# A nanobody against the tellurite resistance protein TehB

Target, TehB from Enterobacteriaceae (possibly a single domain): MLRIPENFVHSRSTPFWNQDTAPKALFTHHNTKAHVYGRLSVMQGAVRYFGFPDGDATEPDVEVVIEAGSFGISPPQKWHRIEPVDRRYLFQYRFLRRSRCHP

Starting nanobody (VHH): QVQLQESGGGLVQAGGSLRLSCAASERMDQIYWVGWFRQGPGKEREFAAAIILDQSTTYYADSVKGRFTISRDNDKNTVYLQMNSLKPDDTAVYYCAAEPPVKTRGRSWRVVEVYWGQGTQVTVSS

The predicted pose of the binder on its target:
């Protein structure tokens, strides 16, 4: 089943990132902690998402383009990186984590 | 499903003001962000402004900063775009958009389109 579980709640959002402000770390391999979902929303331009089977992999097992007006979901601990498709872009991550009140 | 309806567009002289409204069919507390995008003649759709409902944080494109203000009225389930000091280059169809609720079903790695309104025309004459 492909959805964020009901016991996950909004934790925080990043700023909207553009070509002048996006941290370089987003363009290198990284992951979220256990029990943290990422939601990547693209408002302008397009961003390519590369998913990896583990932190040491050099070849992606997932490649998808997220265009303006769309979002994608990155499950907990999934190693990934993103890459701008267009020179001008705007995107944001939102993070959701498991609520401590609901096992 | 969220249904979005824009209103408030029209013809205005340069230097004038307009206020756009985006009415949502669902409560704003179930919507993560609402934004305004615009598409001018022969141009691609571009971001203008957005409001994030967590802390009422707002973001603006550089081309509209200081002239446009986005706000919300949770009692009316409505987001507004106040546009001041309008220029001919602001002429466009203005769309509101909202990100789907976090519990929207989908596949891992799938891209899900946000909800879009049908648009309202703003024309700024010199």
């Amino acid at each position: 089943m492909l959805r964020i579980p009901e016991n996950f709640v909004h934790s925080r959002s990043t700023p909207f990132w553009n070509q002048d402000t996006a941290p370089k770390a987003l363009f290198t391999h990284h992951n979220t902690k256990a029990h943290v979902y990422g939601r990547l929303s693209v408002m302008q331009g397009a961003v390519r998402y590369f998913g990896f089977p583990d932190g040491d992999a050099t070849e992606p097992d997932v490649e998808v383009v997220i265009e303006a007006g769309s979002f994608g979901i990155s499950p907990p601990q999934k190693w990934h990186r993103i890459e701008p498709v267009d020179r001008r872009y705007l995107f944001q991550y939102r993070f959701l984590r498991r609520s401590r009140c609901h096992p | 499903q969220v249904q979005l309806q824009e209103s408030g567009g029209g013809l205005v002289q340069a230097g004038g003001s307009l206020r756009l409204s985006c009415a949502a069919s669902e409560r704003m507390d179930q919507i993560y962000w609402v934004g305004w995008f615009r598409q001018g003649p022969g141009k691609e759709r571009e971001f203008a402004a957005a409001i994030i409902l967590d802390q009422s944080t707002t973001y603006y494109a550089d081309s509209v900063k200081g002239r446009f203000t986005i706000s919300r009225d949770n009692d009316k389930n409505t987001v507004y775009l106040q546009m001041n000091s309008l220029k001919p280059d602001d002429t466009a169809v203005y769309y509101c958009a909202a990100e789907p609720p976090v519990k929207t079903r989908g596949r891992s790695w799938r891209v899900v389109e946000v909800y879009w309104g049908q648009g309202t025309q703003v024309t700024v004459s010199s």

The site on TehB consisted of β-strands and nearby loops, with hydrophobic residues such as Phe16, Met43 and Phe71 as well as the basic Arg39 and Arg94. The starting nanobody reached it with all three CDR loops and some aromatic framework residues, and part of CDR3 paired backbone to backbone with target Gly69 and Phe71. Numbering is sequential along each chain and follows no antibody scheme.

Nothing was tested in the laboratory, and all structures and effects on binding were computed. Each variant was made from, and compared with, the current lead, meaning the best design up to that point.

## The CDR3 loop and the CDR1–CDR2 edge

The first variant had leucine in place of Gly106, a CDR3 residue that only grazed target Leu2 and Arg3. It was predicted to bind about as well as the starting design, which remained the current lead. The leucine settled against target Leu2 and Ile73, but binder Lys103 lost contact with target Glu6, and binder Trp109 with target Tyr49. The gain and the losses may have cancelled.

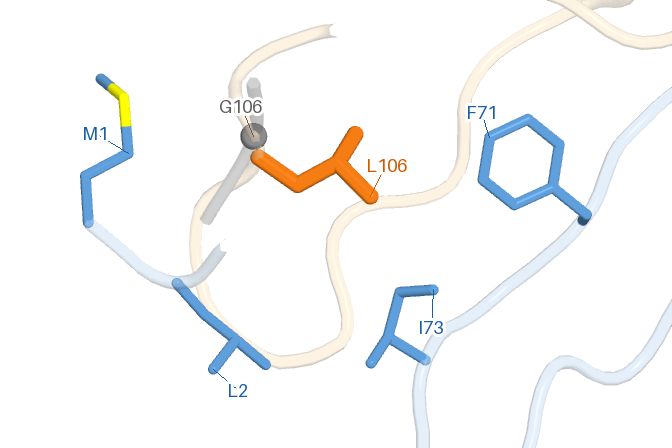
Leucine (orange) in place of Gly106 (gray), with target Met1, Leu2, Phe71 and Ile73 in blue. Throughout, dashed lines are the polar contacts of just the one model drawn; the text counts only contacts that most of the models share.

Next came lysine in place of Tyr32 in CDR1, together with serine in place of Asp54 in CDR2. The tyrosine had rested on target His10 and Arg94 and hydrogen-bonded to target Ser13 and Gln92, while the aspartate had only brushed His10. This variant was predicted to bind worse and was dropped. It could not be placed reliably on TehB. Adding a positive charge and removing a negative one near target Arg94 may have been unfavorable, though neither swap was isolated.

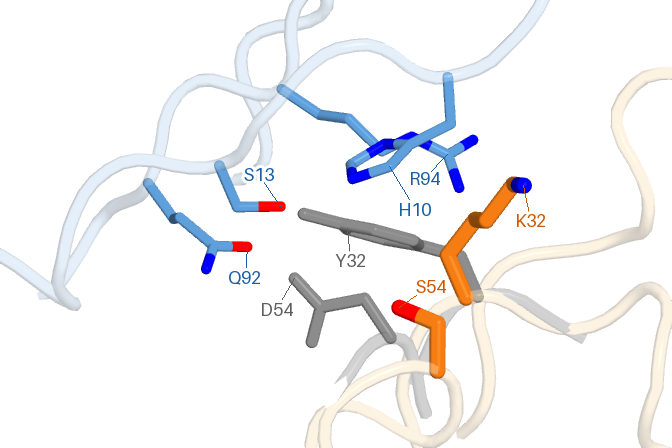
Lysine in place of Tyr32 and serine in place of Asp54, overlaid on the earlier pose, with target His10, Ser13, Gln92 and Arg94.

Another variant combined glutamate in place of Asp54 with glycine in place of Glu113 in CDR3. Both old residues were peripheral, the aspartate near target His10 and the glutamate near target Gly69 and Ser70. Predicted binding was essentially unchanged, and neither swap was kept. Glu54 found no lasting partner, and Gly113 just reached target Phe71. The nanobody shifted, bringing its Phe37 onto target Ala68 and Gly69 and its Asp62 into a salt bridge with target Arg88. Those gains perhaps offset contacts lost by binder Pro100 and Lys103.

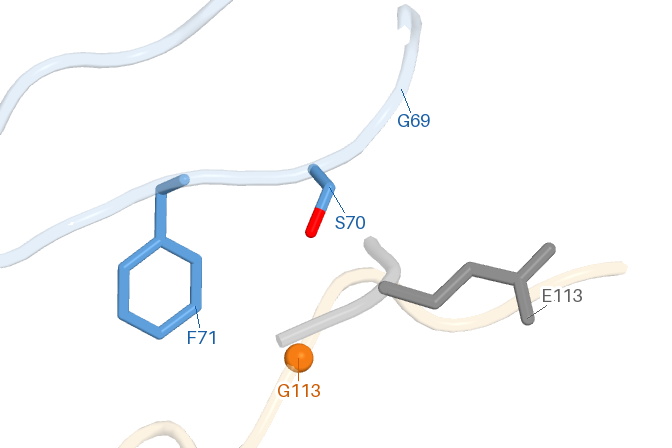
Glycine in place of Glu113, beside target Gly69, Ser70 and Phe71.

Lysine in place of Tyr32 was then paired with aspartate in place of Arg110. The tyrosine had lain against target His10 and Arg94, and the CDR3 arginine had skimmed target Phe71, Gly72 and Ile73. The pair was predicted to bind much like the current lead and was not adopted. Lys32 still lay against His10 and Arg94, without the tyrosine's hydrogen bonds, and Asp110 stayed marginal. Binder Trp109 gained a backbone hydrogen bond to target Ile73, while binder Glu99 lost its bond to target Ser41. Lysine was thus tolerable at position 32 in this setting, possibly because binder Asp54 remained or because the second swap compensated.

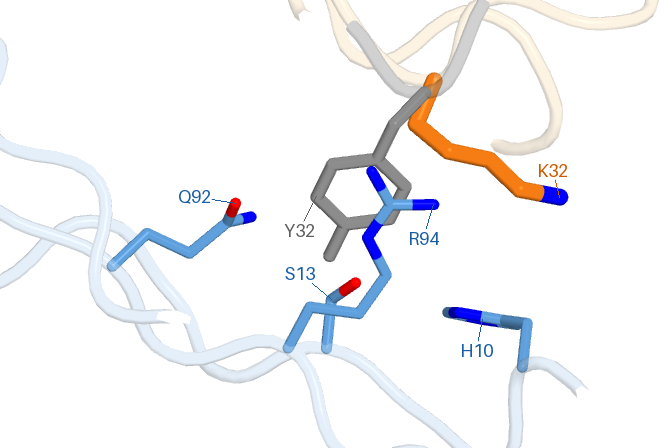
Lysine in place of Tyr32, among target His10, Ser13, Gln92 and Arg94.

## Aromatic and hydrophobic contacts in CDR1 and CDR3

Glycine in place of Trp109 removed a large CDR3 side chain that had lain against target Tyr49, Val62, Ser74, Pro75 and Lys78. The variant was predicted to bind about equally well, so the current lead stayed. Gly109 made only a glancing contact with target Val64. The tryptophan's broad footprint apparently brought little net benefit.

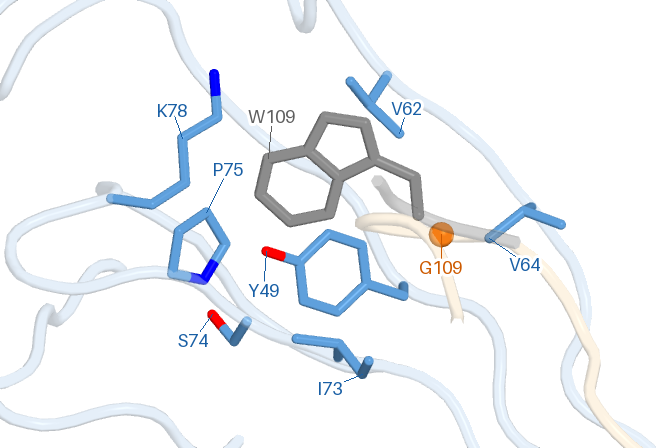
Glycine in place of Trp109, with target residues including Tyr49, Val62, Val64 and Pro75.

Aspartate in place of Tyr32 was tried alone, removing the side chain that had met target His10, Ser13, Gln92 and Arg94. The prediction was for worse binding, and the swap was discarded. No dependable model of the complex emerged. Although an acid might seem suited to target Arg94, aspartate probably lacked the reach and nonpolar surface that tyrosine or lysine could offer.

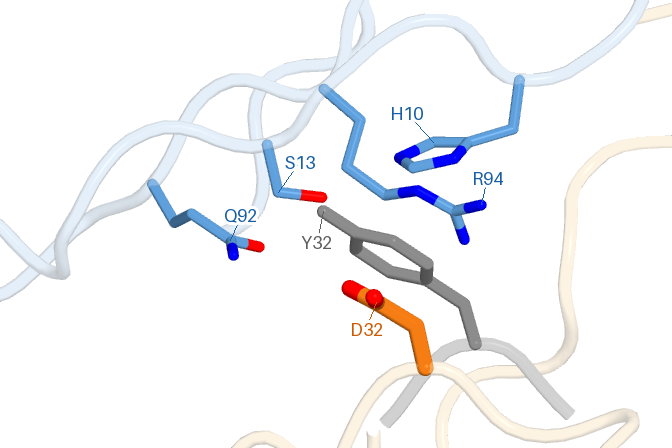
Aspartate in place of Tyr32, with target His10, Ser13, Gln92 and Arg94.

One variant carried proline in place of Trp33 and tryptophan in place of Val111. In CDR1, Trp33 had pressed on target Met43, and in CDR3, Val111 had sat against target Val64 and Ile66. Predicted to bind worse, it was set aside. Its position on the target was uncertain. Proline could have removed packing or distorted CDR1, and tryptophan could have crowded the valine's space, but the two effects could not be separated.

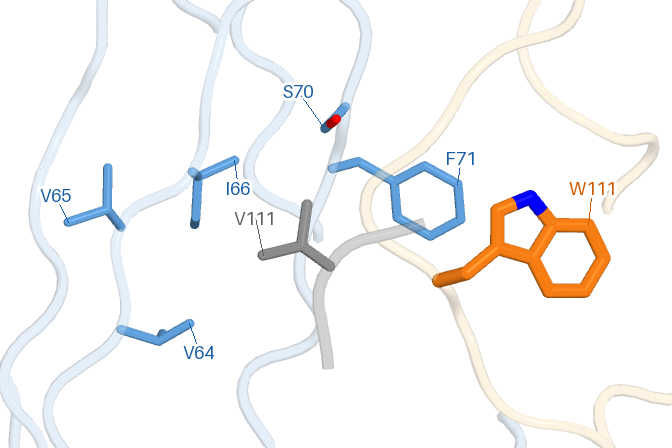
Tryptophan in place of Val111, overlaid on the earlier pose, with target Val64, Val65, Ile66, Ser70 and Phe71.

Phenylalanine in place of Tyr32 came with glycine in place of Pro101. The tyrosine had hydrogen-bonded to target Ser13 and Gln92, and the CDR3 proline's backbone to target Arg39. Predicted binding hardly moved, and the current lead was retained. Phe32 leaned on target Arg39 and Arg94, Gly101 kept only a faint contact with Arg39, and binder Val112 lost its backbone bond to target Phe71. The tyrosine hydroxyl seemed dispensable here, perhaps because the ring still supplied packing.

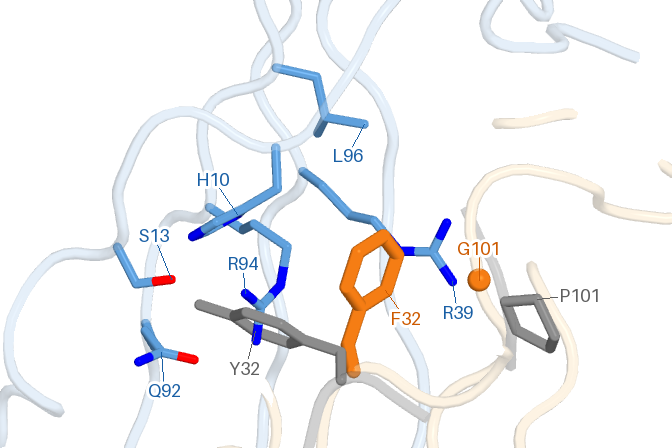
Phenylalanine in place of Tyr32 and glycine in place of Pro101, with target residues including His10, Arg39 and Arg94.

Glycine in place of Val112 altered a CDR3 residue that both rested on target Phe71 and paired with its backbone. The result was predicted to bind neither better nor worse and was not carried forward. Glycine lost the packing but preserved the backbone hydrogen bond, suggesting that this side chain contributed little.

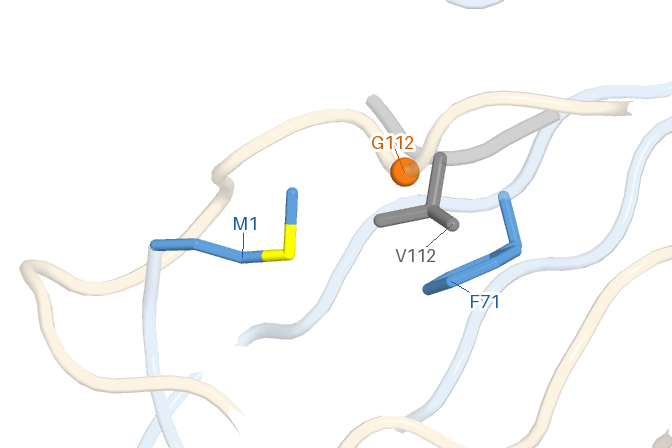
Glycine in place of Val112, with target Met1 and Phe71.

Valine in place of Trp33 shrank the side chain covering target Met43. This variant was predicted to bind worse, and tryptophan stayed. No reliable binding arrangement was found, but a small branched residue plausibly could not fill the space left by the indole ring.

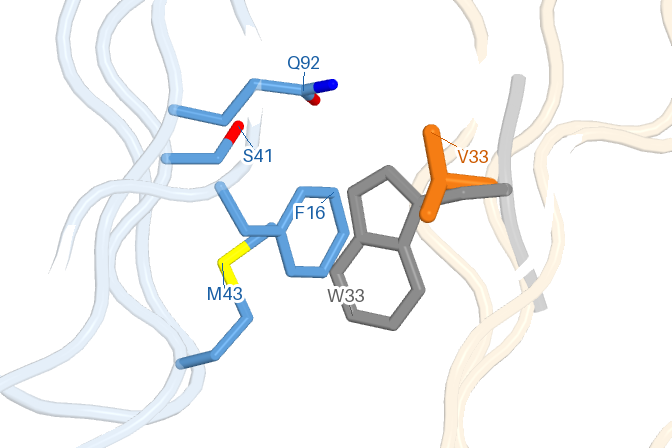
Valine in place of Trp33, overlaid on the earlier pose, with target Phe16, Ser41, Met43 and Gln92.

Isoleucine in place of Trp33 put a somewhat longer aliphatic group at the same contact with target Met43. It too was predicted to bind worse and was rejected. The complex was again poorly defined. Together with the valine result, this suggested that position 33 needed the size or flat face of tryptophan, beyond simple hydrophobicity.

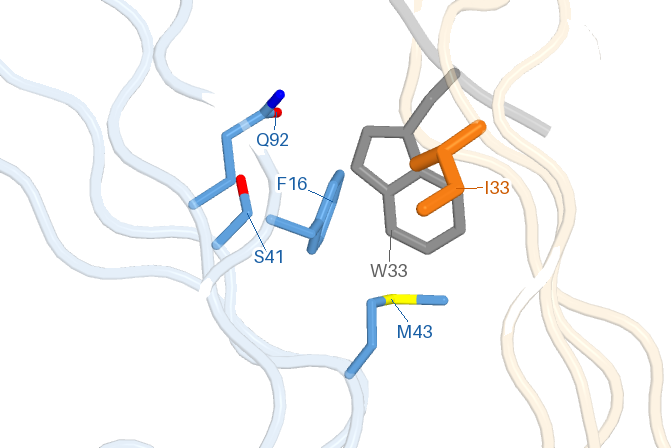
Isoleucine in place of Trp33, with target Phe16, Ser41, Met43 and Gln92.

Serine in place of Trp109 put a small polar residue where the indole had met target Tyr49, Val62, Ser74, Pro75 and Lys78. The variant was predicted to bind better and became the current lead. Ser109 made no consistent contact with TehB in this model, so the contacts did not explain the gain. Since glycine had been neutral, removing bulk was unlikely to be the whole reason. Serine may have suited the loop's shape or its exposure to water.

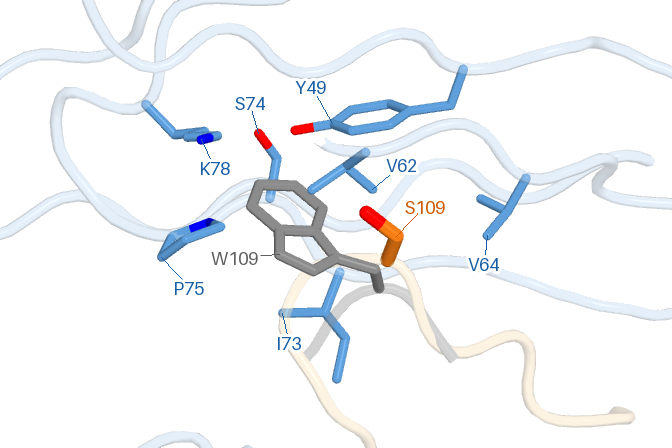
Serine in place of Trp109, with target residues including Tyr49, Val62, Ser74, Pro75 and Lys78.

## The target's arginines and N-terminus

With Ser109 carried forward, the next variant had tyrosine in place of Glu99. This CDR3 glutamate had lain against target Arg39 and Phe71, forming a salt bridge with the arginine and a hydrogen bond with target Ser41. Binding was predicted to be far worse, and the swap was dropped. The variant had no trustworthy placement on TehB. A bulky neutral ring probably fitted poorly and left Arg39 without its countercharge.

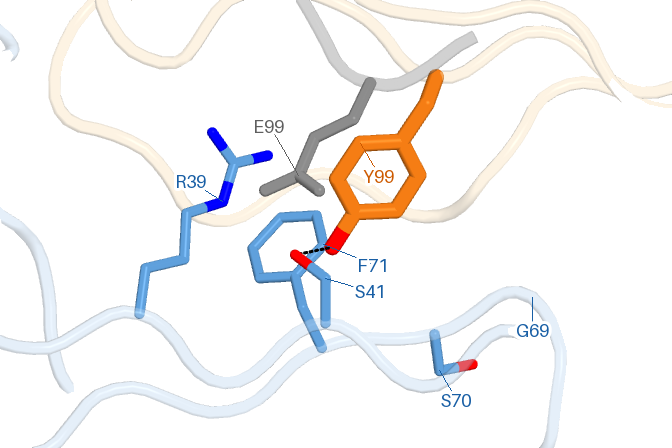
Tyrosine in place of Glu99, with target Arg39, Ser41, Gly69, Ser70 and Phe71.

Glutamine in place of Tyr32 was combined with tryptophan in place of Tyr59 in CDR2. In the current lead, Tyr32 had contacted target His10 and Arg94, hydrogen-bonding to the latter, while Tyr59 had rested on target Phe16 and bonded to its backbone. The combination was predicted to bind worse and went no further. Gln32 held on to Arg94 but lost His10, and Trp59 covered target Pro15 and Phe16 without the hydrogen bond. Either loss might have outweighed a new salt bridge between binder Arg105 and target Glu6.

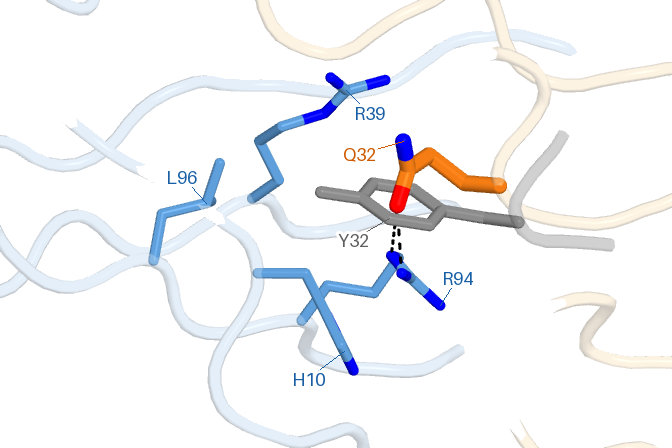
Glutamine in place of Tyr32, with target His10, Arg39, Arg94 and Leu96.

Two CDR3 swaps were made together: asparagine in place of Val102 and tyrosine in place of Ser108. The valine's backbone had hydrogen-bonded to target Arg39, and the serine had scarcely reached target Leu2. This variant was predicted to bind far better and took over as the current lead. Asn102 had no stable partner, whereas Tyr108 lay against target Met1 and Arg3 and paired backbone to backbone with Leu2. In CDR2, binder Ala50 met target Met43, binder Asp54 formed a salt bridge with target Arg94, and binder Gln55 bonded to the backbone of target Thr14. Securing the target's N-terminus was a plausible source of the gain, but neither swap was tried alone.

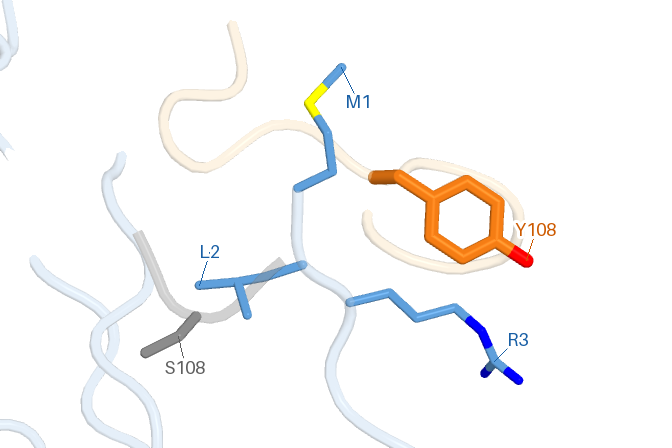
Tyrosine in place of Ser108, with the old binder overlaid on the new pose beside target Met1, Leu2 and Arg3.

Aspartate in place of Glu99 kept the charge but shortened the side chain that had engaged target Arg39, Ser41 and Phe71. The variant was predicted to bind far worse than the new current lead, so glutamate stayed. Asp99 formed salt bridges with target Arg39 and Arg94 but lost the glutamate's packing and its Ser41 hydrogen bond. Binder Asp54 also lost its salt bridge, and binder Gln55 its hydrogen bond. Charge alone was apparently insufficient without glutamate's reach.

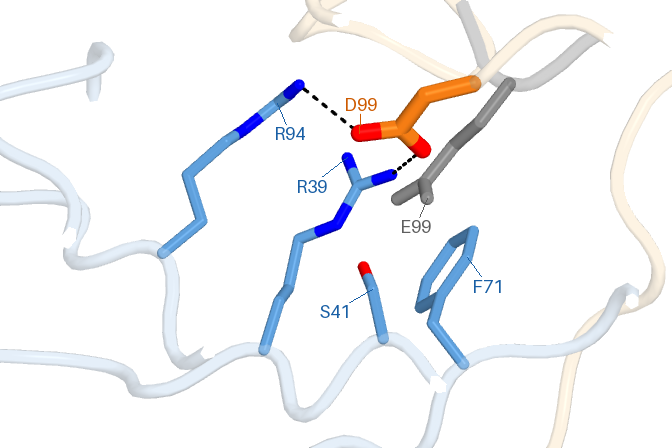
Aspartate in place of Glu99, with target Arg39, Ser41, Phe71 and Arg94.

Leucine in place of Pro101 was paired with lysine in place of Glu113. The proline's backbone had bonded to target Arg39, while the glutamate had only brushed target Gly69 and Ser70. Far worse binding was predicted, and neither swap was kept. Leu101 leaned on target His10, and its backbone now bonded to target Arg94, while Lys113 remained peripheral. Binder Tyr32 exchanged target Arg39 for Gln92, and the CDR2 links to target Arg94 and Thr14 disappeared. This rearrangement may have been costly, although the charge reversal at position 113 could also have contributed.

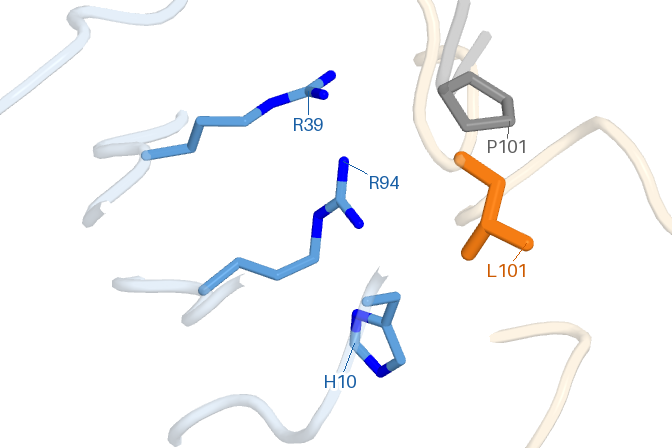
Leucine in place of Pro101, with target His10, Arg39 and Arg94.

## The whole interface

The best design overall had asparagine in place of Val102, tyrosine in place of Ser108 and serine in place of Trp109. It was predicted to bind far better than the starting nanobody.

Final sequence: QVQLQESGGGLVQAGGSLRLSCAASERMDQIYWVGWFRQGPGKEREFAAAIILDQSTTYYADSVKGRFTISRDNDKNTVYLQMNSLKPDDTAVYYCAAEPPNKTRGRYSRVVEVYWGQGTQVTVSS

Its interface was modelled with confidence. Binder Tyr108 and Ser109 both paired with the backbone of target Leu2, and binder Arg110, Val112 and Val114 paired with target Ile73, Phe71 and Gly69, respectively. Arg110 also lay against target Tyr49 and Val62, which the original Trp109 had covered. Binder Trp33, Phe37, Phe47 and Ala50 gathered around target Met43.

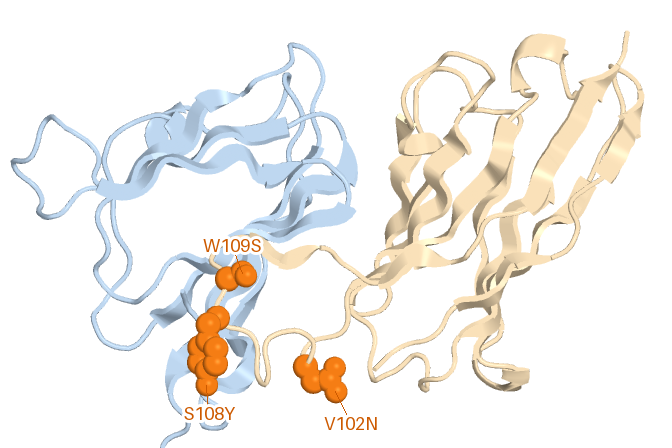
The final complex, with TehB in pale blue, the nanobody in pale orange and the side chains that differ from the start as orange spheres.

The predictions favored a binder with glutamate at position 99, long enough to engage both target Arg39 and Ser41, and tryptophan at 33 against target Met43. Position 32 appeared to need a side chain able to pack along target Arg94 and its neighbors: tyrosine served, and phenylalanine and lysine were each tolerated in one pairing. In CDR3, the predictions favored backbone pairing with the target, serine at 109, and tyrosine at 108 together with asparagine at 102.

They argued against aspartate or tyrosine at 99, smaller aliphatic residues at 33 and aspartate at 32. Also disfavored, though only as pairs, were binder Lys32 with Ser54, Gln32 with Trp59, Pro33 with Trp111 and especially Leu101 with Lys113.